User: The site on this DUF465 domain-containing protein mixes exposed aromatic and aliphatic side chains with charged ones, across helices and a loop. How can a nanobody cover the greasy parts while accommodating the polar groups?

Target: MDTIEAKKNLEIYKRNLSRLEDYNHLFSGHIFKTECFREEKILRTRIENLENALAKEAKRNKSAAMR

Starting nanobody: EVQLVESGGGLVQPGGSLRLSCAASGRTFSTLDLAWYRQAPGKGRELVAGIFSNGDTFYADSVKGRFTISRDNAKNTLYLQMNSLRPEDTAVYYCAATDPRVRPGILPFILGDLYWGQGTLVTVSS

Backbone model:
Amino acid sequence: MDTIEAKKNLEIYKRNLSRLEDYNHLFSGHIFKTECFREEKILRTRIENLENALAKEAKRNKSAAMR
Amino acid sequence: EVQLVESGGGLVQPGGSLRLSCAASGRTFSTLDLAWYRQAPGKGRELVAGIFSNGDTFYADSVKGRFTISRDNAKNTLYLQMNSLRPEDTAVYYCAATDPRVRPGILPFILGDLYWGQGTLVTVSS
Repeated sequence: MDTIEAKKNLEIYKRNLSRLEDYNHLFSGHIFKTECFREEKILRTRIENLENALAKEAKRNKSAAMR
Repeated sequence: EVQLVESGGGLVQPGGSLRLSCAASGRTFSTLDLAWYRQAPGKGRELVAGIFSNGDTFYADSVKGRFTISRDNAKNTLYLQMNSLRPEDTAVYYCAATDPRVRPGILPFILGDLYWGQGTLVTVSS
């Protein structure tokens, strides 16, 4: 995994999620809110996957360095 | 590749009405998702209302019931009917567009990755 690229993507996803949450609170419209919820779910899954992958990589690197 | 020109801004008293127009060119208008944004002095640009290519609309809670977004695909024109205007509606109003076949979903509206007009000033003042 390219750790630098992964951290960059994580920051982008978190920023996009924060903006989506702000808009979902301020707007009315069934399709708009449905699309907001759909995009929020996608971003939350991507964030969780990247955070888990980065944690595993950090644990693996720490173990290797102690040898 | 999409050009947008707003018109219809001006000075109006509180409680008054104003209709904004946005003429579009450069792409097939009927396939675009469209929106109005506004920017008050010293503030960020904010989404006011949108209309999808299928005709579905959405509104910021602050303008719902007072503003009506509409489109006329035969004239390649987007409209915003603003009723019951308040001093806090004072802003430069921008027309914006995105092509959902290129950039699907609502993220272009959230991120501001849109084709933009030049803006038209609306002043609501007694």

Expert: The structures and effects on binding described here are predictions, not measurements, and may be mistaken. Numbering is sequential along each chain and follows no antibody scheme.

Initially, the binder's CDR2 and nearby framework meet the target around Phe27 and Ile31, while CDR3 lies against the helices. Each variant is compared with the template, the best design so far.

User: What happens with binder Phe58 to Trp, Tyr59 to Asn, Ile106 to Tyr and Ile110 to Trp?

Expert: Phe58 touches target Phe27 and Phe32, and Tyr59 shares a backbone hydrogen bond with target Ser28. Ile106 meets target Phe32, Glu35 and Cys36, and Ile110 meets target Arg19, Leu20 and Tyr23. The variant ranks far worse and has no reliable pose. The larger rings may crowd the interface.

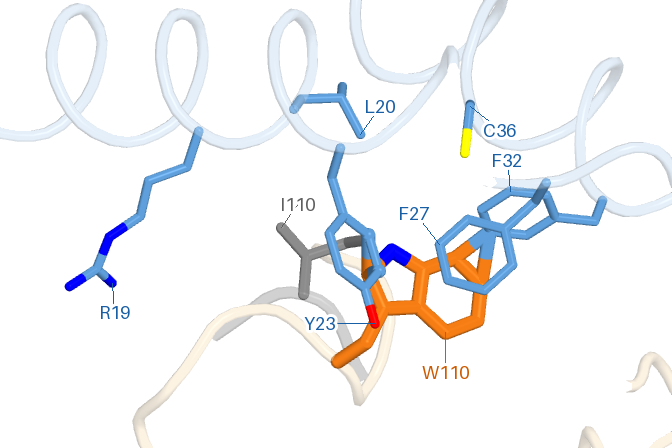
Binder Ile110 to Trp near target Arg19, Leu20 and Tyr23, with the old side chain gray, the new one orange and target residues blue. These views use one predicted model apiece and draw its polar contacts as dashes; the discussion ignores those that don't recur across predictions.

User: And Leu32 to Tyr, Leu34 to Met, Arg103 to Gly and Asp113 to Glu?

Expert: None of these binder residues steadily touches the target. The predicted effect is negative, and the placement becomes uncertain. Contacts do not explain this, though the binder's loops might change shape.

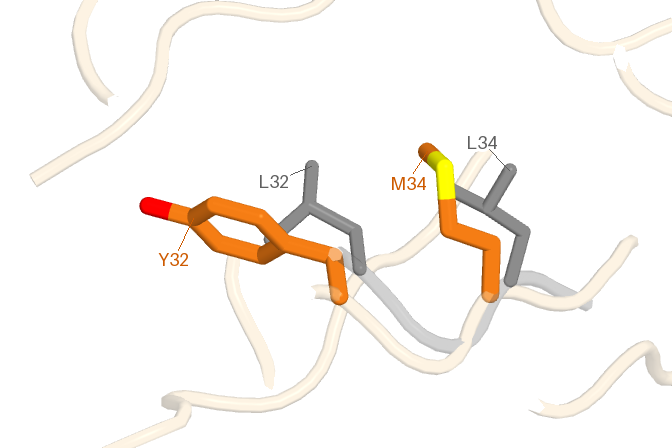
Binder Leu32 to Tyr and Leu34 to Met, with no target residue close enough to draw.

User: What about Phe58 to Tyr with Leu107 to Phe?

Expert: Phe58 rests against target Phe27 and Phe32, and Leu107 against target Leu20 and Glu39. The pair is computed to be unfavorable, with no clear binding arrangement. Either the added hydroxyl or the bulkier ring could fit poorly.

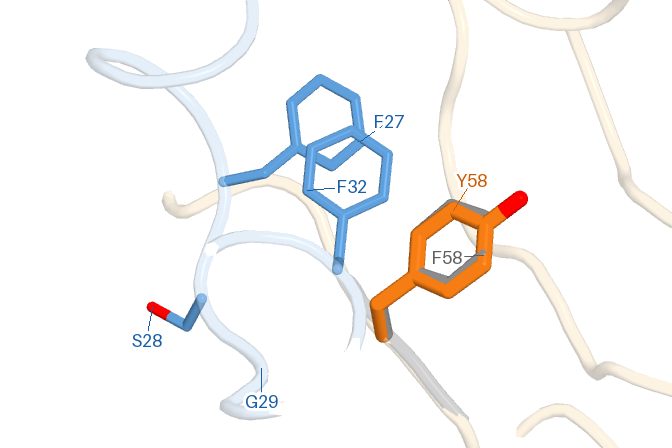
Binder Phe58 to Tyr, laid onto the template's pose, near target Phe27 and Phe32.

User: Leu111 to His alone?

Expert: Leu111 lies against target Arg19. This variant ranks better and becomes the template. His111 only grazes target Asn16 and Arg19, while binder Ile106 loses target Cys36 and binder Ile110 loses target Leu20. The contacts offer little explanation, though a flat ring may suit this spot.

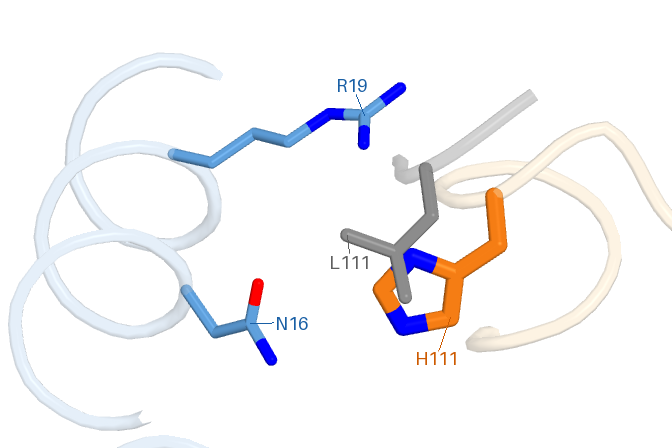
Binder Leu111 to His near target Asn16 and Arg19.

User: How about Phe52 to Tyr with His111 to Phe?

Expert: Phe52 touches target Ile31, and His111 skims target Asn16 and Arg19. The predicted effect is positive, so both substitutions carry forward. Tyr52 keeps its contact and hydrogen-bonds to target Glu35, while Phe111 sits more fully against target Asn16 and Arg19. Binder Ile110 also gains target Phe32. The new bond, the closer fit or both may help.

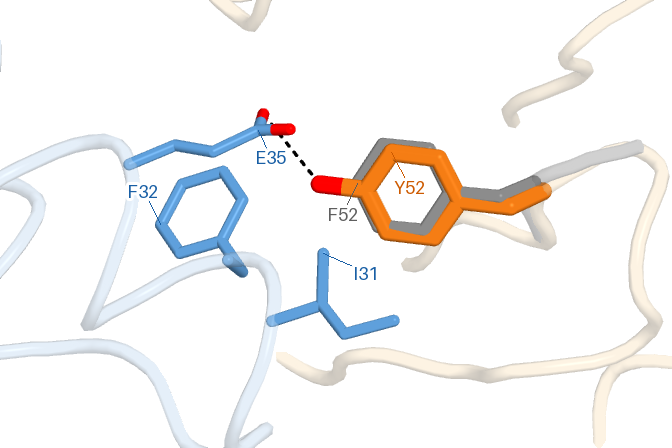
Binder Phe52 to Tyr near target Ile31, Phe32 and Glu35.

User: What does Phe58 to His do?

Expert: Phe58 sits against the target's Phe27 and Phe32 rings. The substitution is computed to be strongly unfavorable, and no dependable pose emerges. A smaller, more polar ring probably covers this hydrophobic patch poorly.

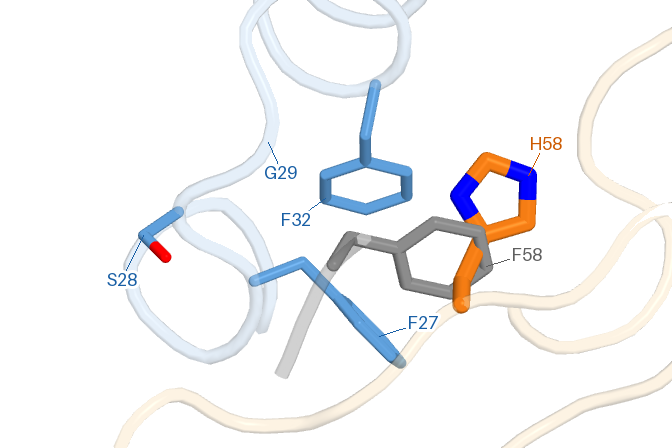
Binder Phe58 to His near target Phe27 and Phe32.

User: Asp56 to Ile with Ile110 to Tyr?

Expert: Asp56 touches target Ile31. Ile110 contacts target Arg19, Tyr23 and Phe32, with a backbone hydrogen bond to that arginine. The variant ranks far worse and cannot be placed reliably. Tyrosine may be too bulky here, as tryptophan may be, but neither is tested alone.

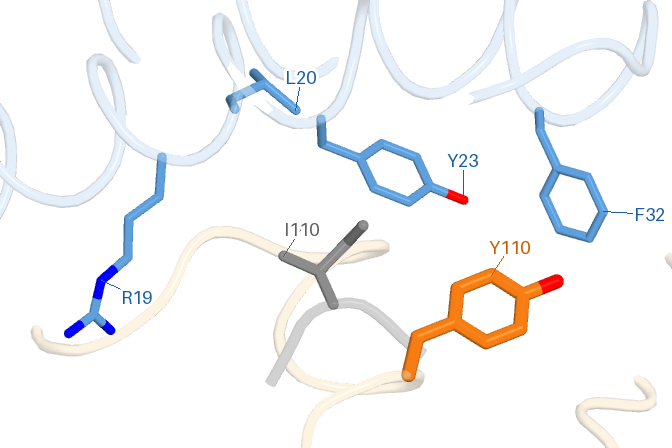
Binder Ile110 to Tyr near target Arg19, Tyr23 and Phe32.

User: What about Asp33 to Asn, Tyr52 to Phe, Asn54 to Asp and Arg103 to Gly?

Expert: Binder Asp33 and Arg103 lack steady target contacts. Asn54 brushes target Ile31, which Tyr52 touches while hydrogen-bonding to target Glu35. The predicted effect is strongly negative, leaving the pose unresolved. Losing the hydroxyl, or a positive charge near an acidic helix, could contribute.

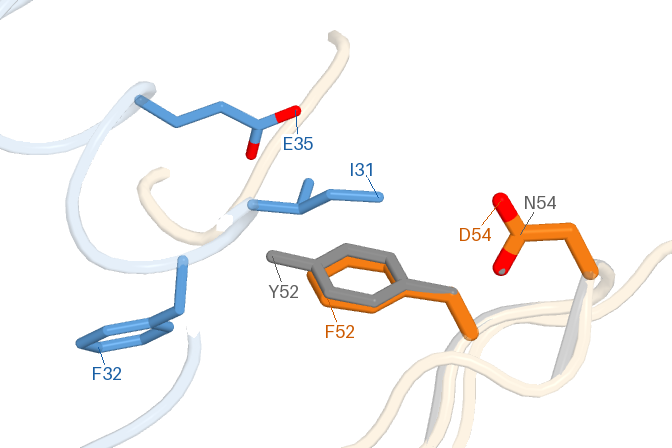
Binder Tyr52 to Phe and Asn54 to Asp, laid onto the template's pose, near target Ile31 and Glu35.

User: And Tyr59 to Lys with Gly105 to Glu?

Expert: Tyr59 bonds backbone to backbone with target Ser28, and Gly105 just reaches target Glu35. The pair is computed to be favorable and enters the template. Lys59 keeps the backbone bond, and Glu105 has no steady partner. Binder Leu107 gains target Glu35 and Cys36, and Phe111 trades target Arg19 for Leu20, while some other contacts lapse. CDR3 may settle better, though the cause is unclear.

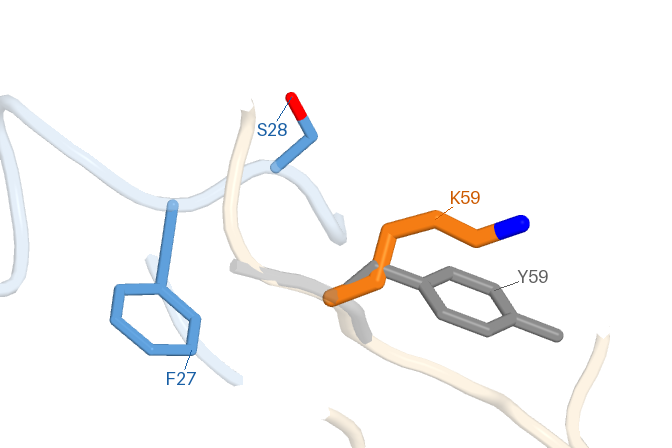
Binder Tyr59 to Lys near target Phe27 and Ser28.

User: What follows from Tyr52 to Phe, Lys59 to Tyr, Phe111 to Leu and Asp113 to Glu?

Expert: Tyr52 touches target Ile31, Lys59 bonds to target Ser28, Phe111 meets target Asn16 and Leu20, and Asp113 has no steady contact. This combination ranks far worse. Phe52 touches target Ile31 and Phe32, Tyr59 keeps the backbone bond, and Glu113 remains unengaged. Leu111 meets only target Arg19, and binder Asp61 loses its hold on target Phe27 and Ser28. Those last changes are plausible causes.

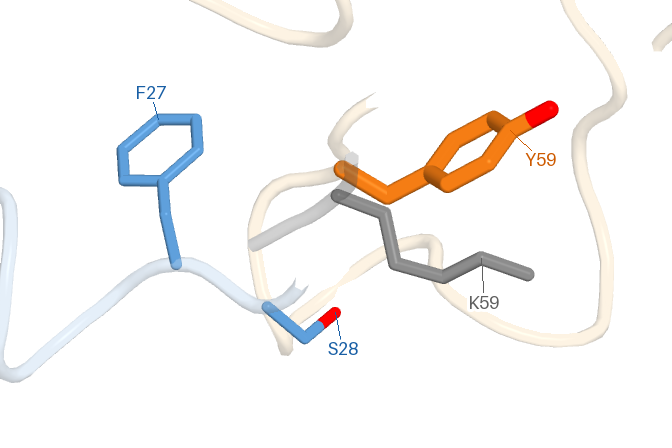
Binder Lys59 to Tyr near target Phe27 and Ser28.

User: Asn54 to Met, Ile106 to Leu, Leu107 to Asp and Ile110 to Leu?

Expert: Asn54 grazes target Ile31, and Ile106 touches target Glu39. Leu107 meets target Glu35, Cys36 and Glu39, and Ile110 meets target Arg19, Tyr23 and Phe32. A large negative effect is predicted, with no trustworthy pose. Repulsion between Asp107 and the target glutamates is a likely contributor.

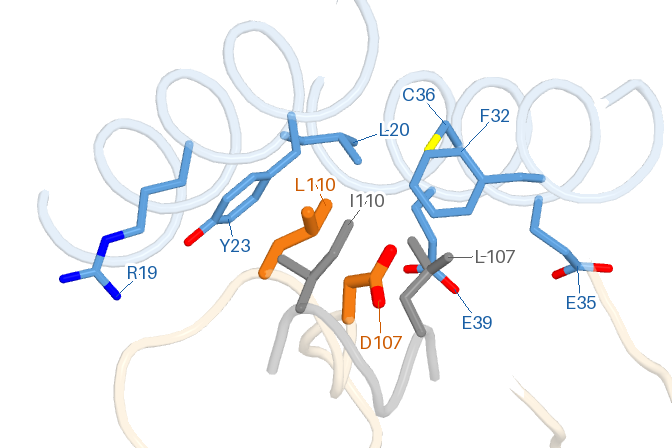
Binder Ile110 to Leu and Leu107 to Asp near target Tyr23, Phe32, Glu35 and Glu39.

User: How does Tyr52 to Leu fare?

Expert: Tyr52 rests on target Ile31. The variant ranks far worse. Leu52 retains that contact, but binder Asp56 loses it, binder Leu47 loses target Phe32, and binder Glu105 approaches the like-charged target Glu35. The tyrosine may help set how the whole binder sits.

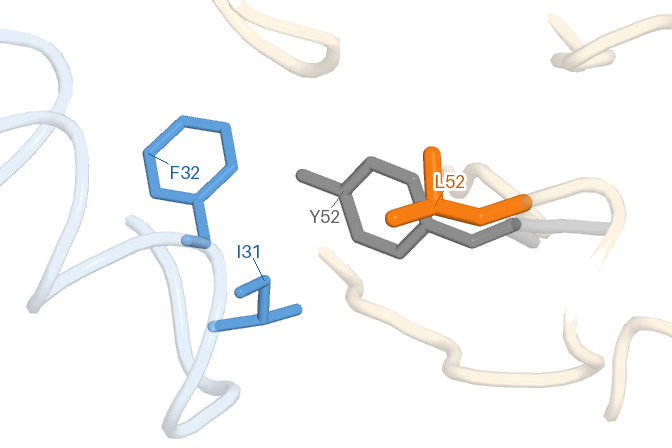
Binder Tyr52 to Leu near target Ile31 and Phe32.

User: And Ile106 to His?

Expert: Ile106 lies against target Glu39. The substitution is computed to be unfavorable. His106 only brushes target Glu35, Arg38 and Glu39, apparently giving up a close contact without earning a hydrogen bond in this template.

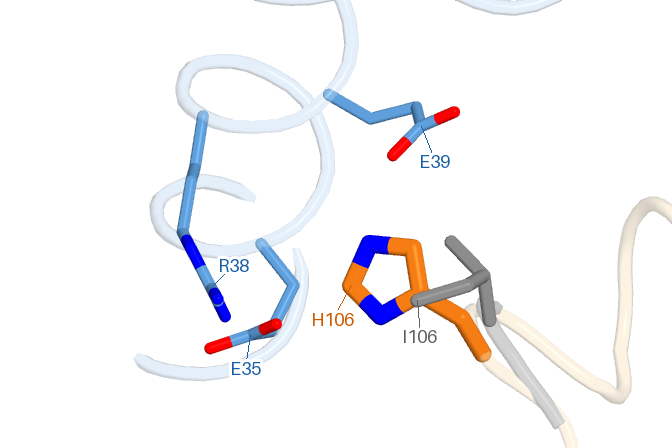
Binder Ile106 to His near target Glu35, Arg38 and Glu39.

User: Phe111 to Leu by itself?

Expert: Phe111 contacts target Asn16 and Leu20. Here the predicted effect is strongly negative. Leu111 keeps only Asn16, although binder Leu107 and Ile110 pick up target Leu20. Since histidine also outranks leucine, this position seems to prefer a ring.

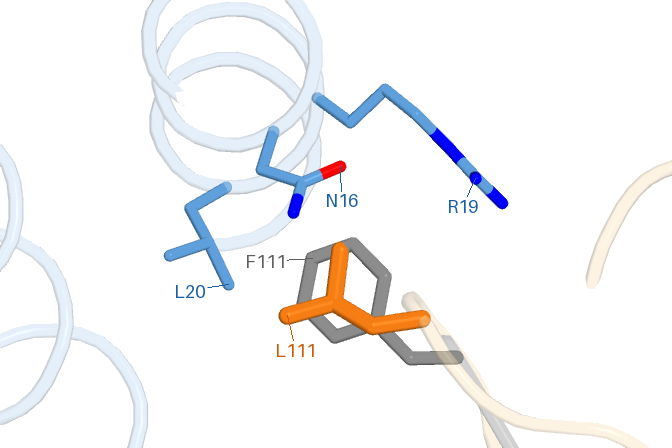
Binder Phe111 to Leu near target Asn16, Arg19 and Leu20.

User: What about Asp56 to Ser?

Expert: Asp56 touches target Ile31. The ranking is essentially unchanged, and the template keeps aspartate. Ser56 makes the same contact, and binder Leu107 gains target Phe32. The negative charge seems to matter little.

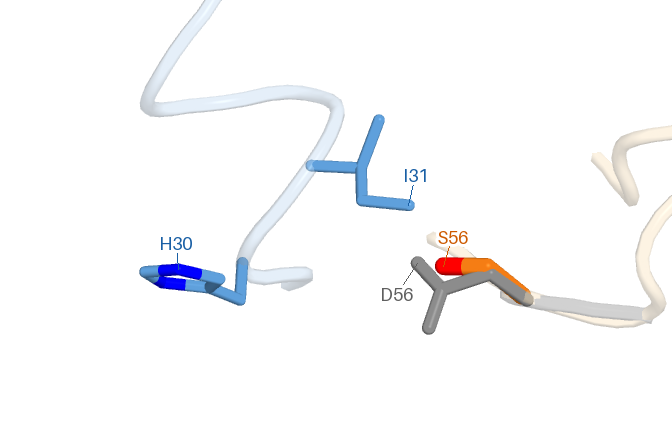
Binder Asp56 to Ser near target His30 and Ile31.

User: Tyr52 to Val, Asn54 to Gln, Phe58 to Trp and Ile110 to Val?

Expert: Tyr52 and, faintly, Asn54 touch target Ile31. Phe58 meets target Phe27 and Phe32, and Ile110 meets target Arg19, Tyr23 and Phe32. The set is computed to be highly unfavorable, and its placement is uncertain. Reshaping several hydrophobic contacts at once probably spoils the fit.

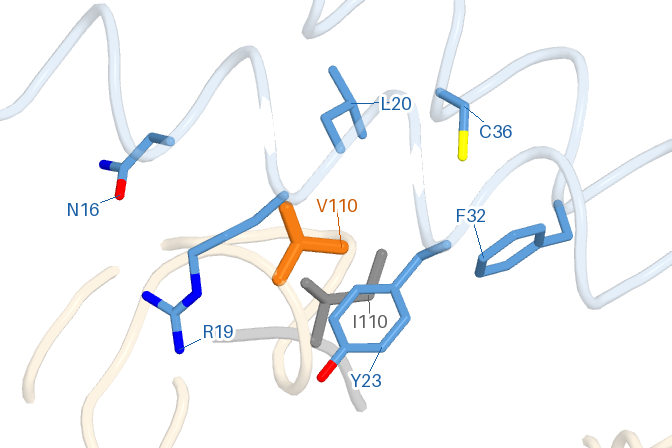
Binder Ile110 to Val near target Arg19, Leu20, Tyr23 and Phe32.

User: And Asp33 to Asn, Ile106 to His, Leu107 to His and Leu114 to Phe?

Expert: Binder Asp33 and Leu114 have no steady target partners. Ile106 touches target Glu39, and Leu107 touches target Glu35, Cys36 and Glu39. The variant ranks better and becomes the template.

His106 hydrogen-bonds to target Glu39. His107 nestles among target Leu20, Phe32, Glu35 and Cys36, hydrogen-bonding to the Phe32 backbone and, through its own backbone, to Glu39. Binder Tyr52 regains its bond to target Glu35, while Asn33 and Phe114 make no steady contact. Because His106 alone ranks worse, His107 may help position it, though the other substitutions could also contribute.

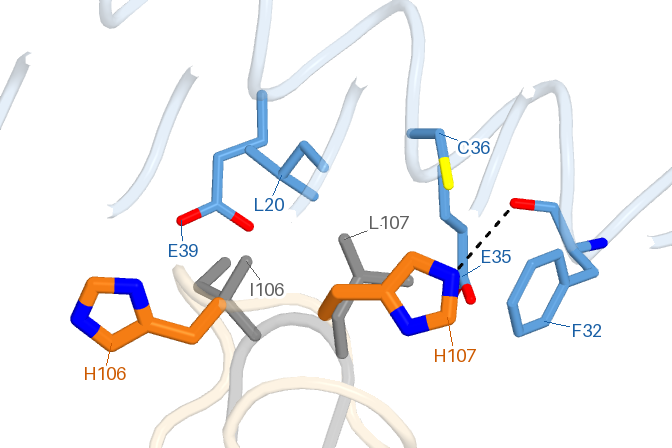
Binder Leu107 to His and Ile106 to His near target Leu20, Phe32, Glu35, Cys36 and Glu39.

User: Which design is best overall?

Expert: This latest template, which ranks far better than the start and has a confidently predicted interface. It carries Asn33, Tyr52, Lys59, Glu105, His106, His107, Phe111 and Phe114.

Final nanobody: EVQLVESGGGLVQPGGSLRLSCAASGRTFSTLNLAWYRQAPGKGRELVAGIYSNGDTFKADSVKGRFTISRDNAKNTLYLQMNSLRPEDTAVYYCAATDPRVRPEHHPFIFGDFYWGQGTLVTVSS

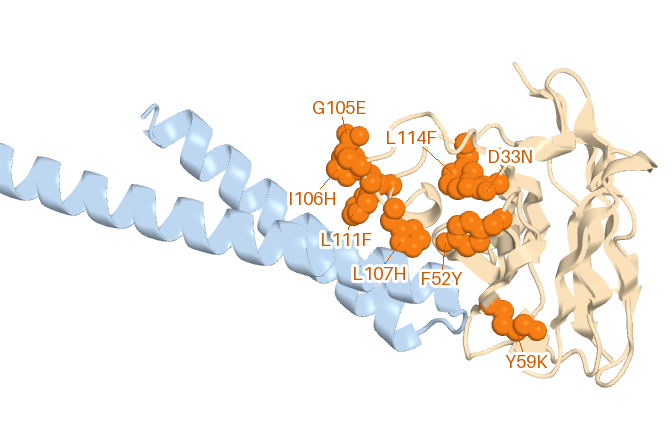
The final complex, with the target pale blue, the binder pale orange and side chains that differ from the start as orange spheres.

User: What does this target want from a binder?

Expert: The predictions favor a closely fitted hydrophobic center: binder Phe58 and Leu47 against target Phe27 and Phe32, and binder Ile110 against target Leu20, Tyr23 and Phe32. They also favor aromatic rings on the flanks, with Tyr52 by target Ile31 and Phe111 by target Asn16 and Leu20.

Hydrogen bonds complete the modelled interface. The backbones of binder Lys59 and Asp61 pair with target Ser28 and Leu26, and histidines at 106 and 107 together engage the helix bearing target Glu35 and Glu39. Binder position 56 tolerates serine.

Single substitutions argue against leucine at binder positions 52 and 111, histidine at 58, and histidine at 106 on its own. Aspartate at 107, larger rings at 58 and replacements for Ile110 also look risky, though that evidence comes only from combined substitutions.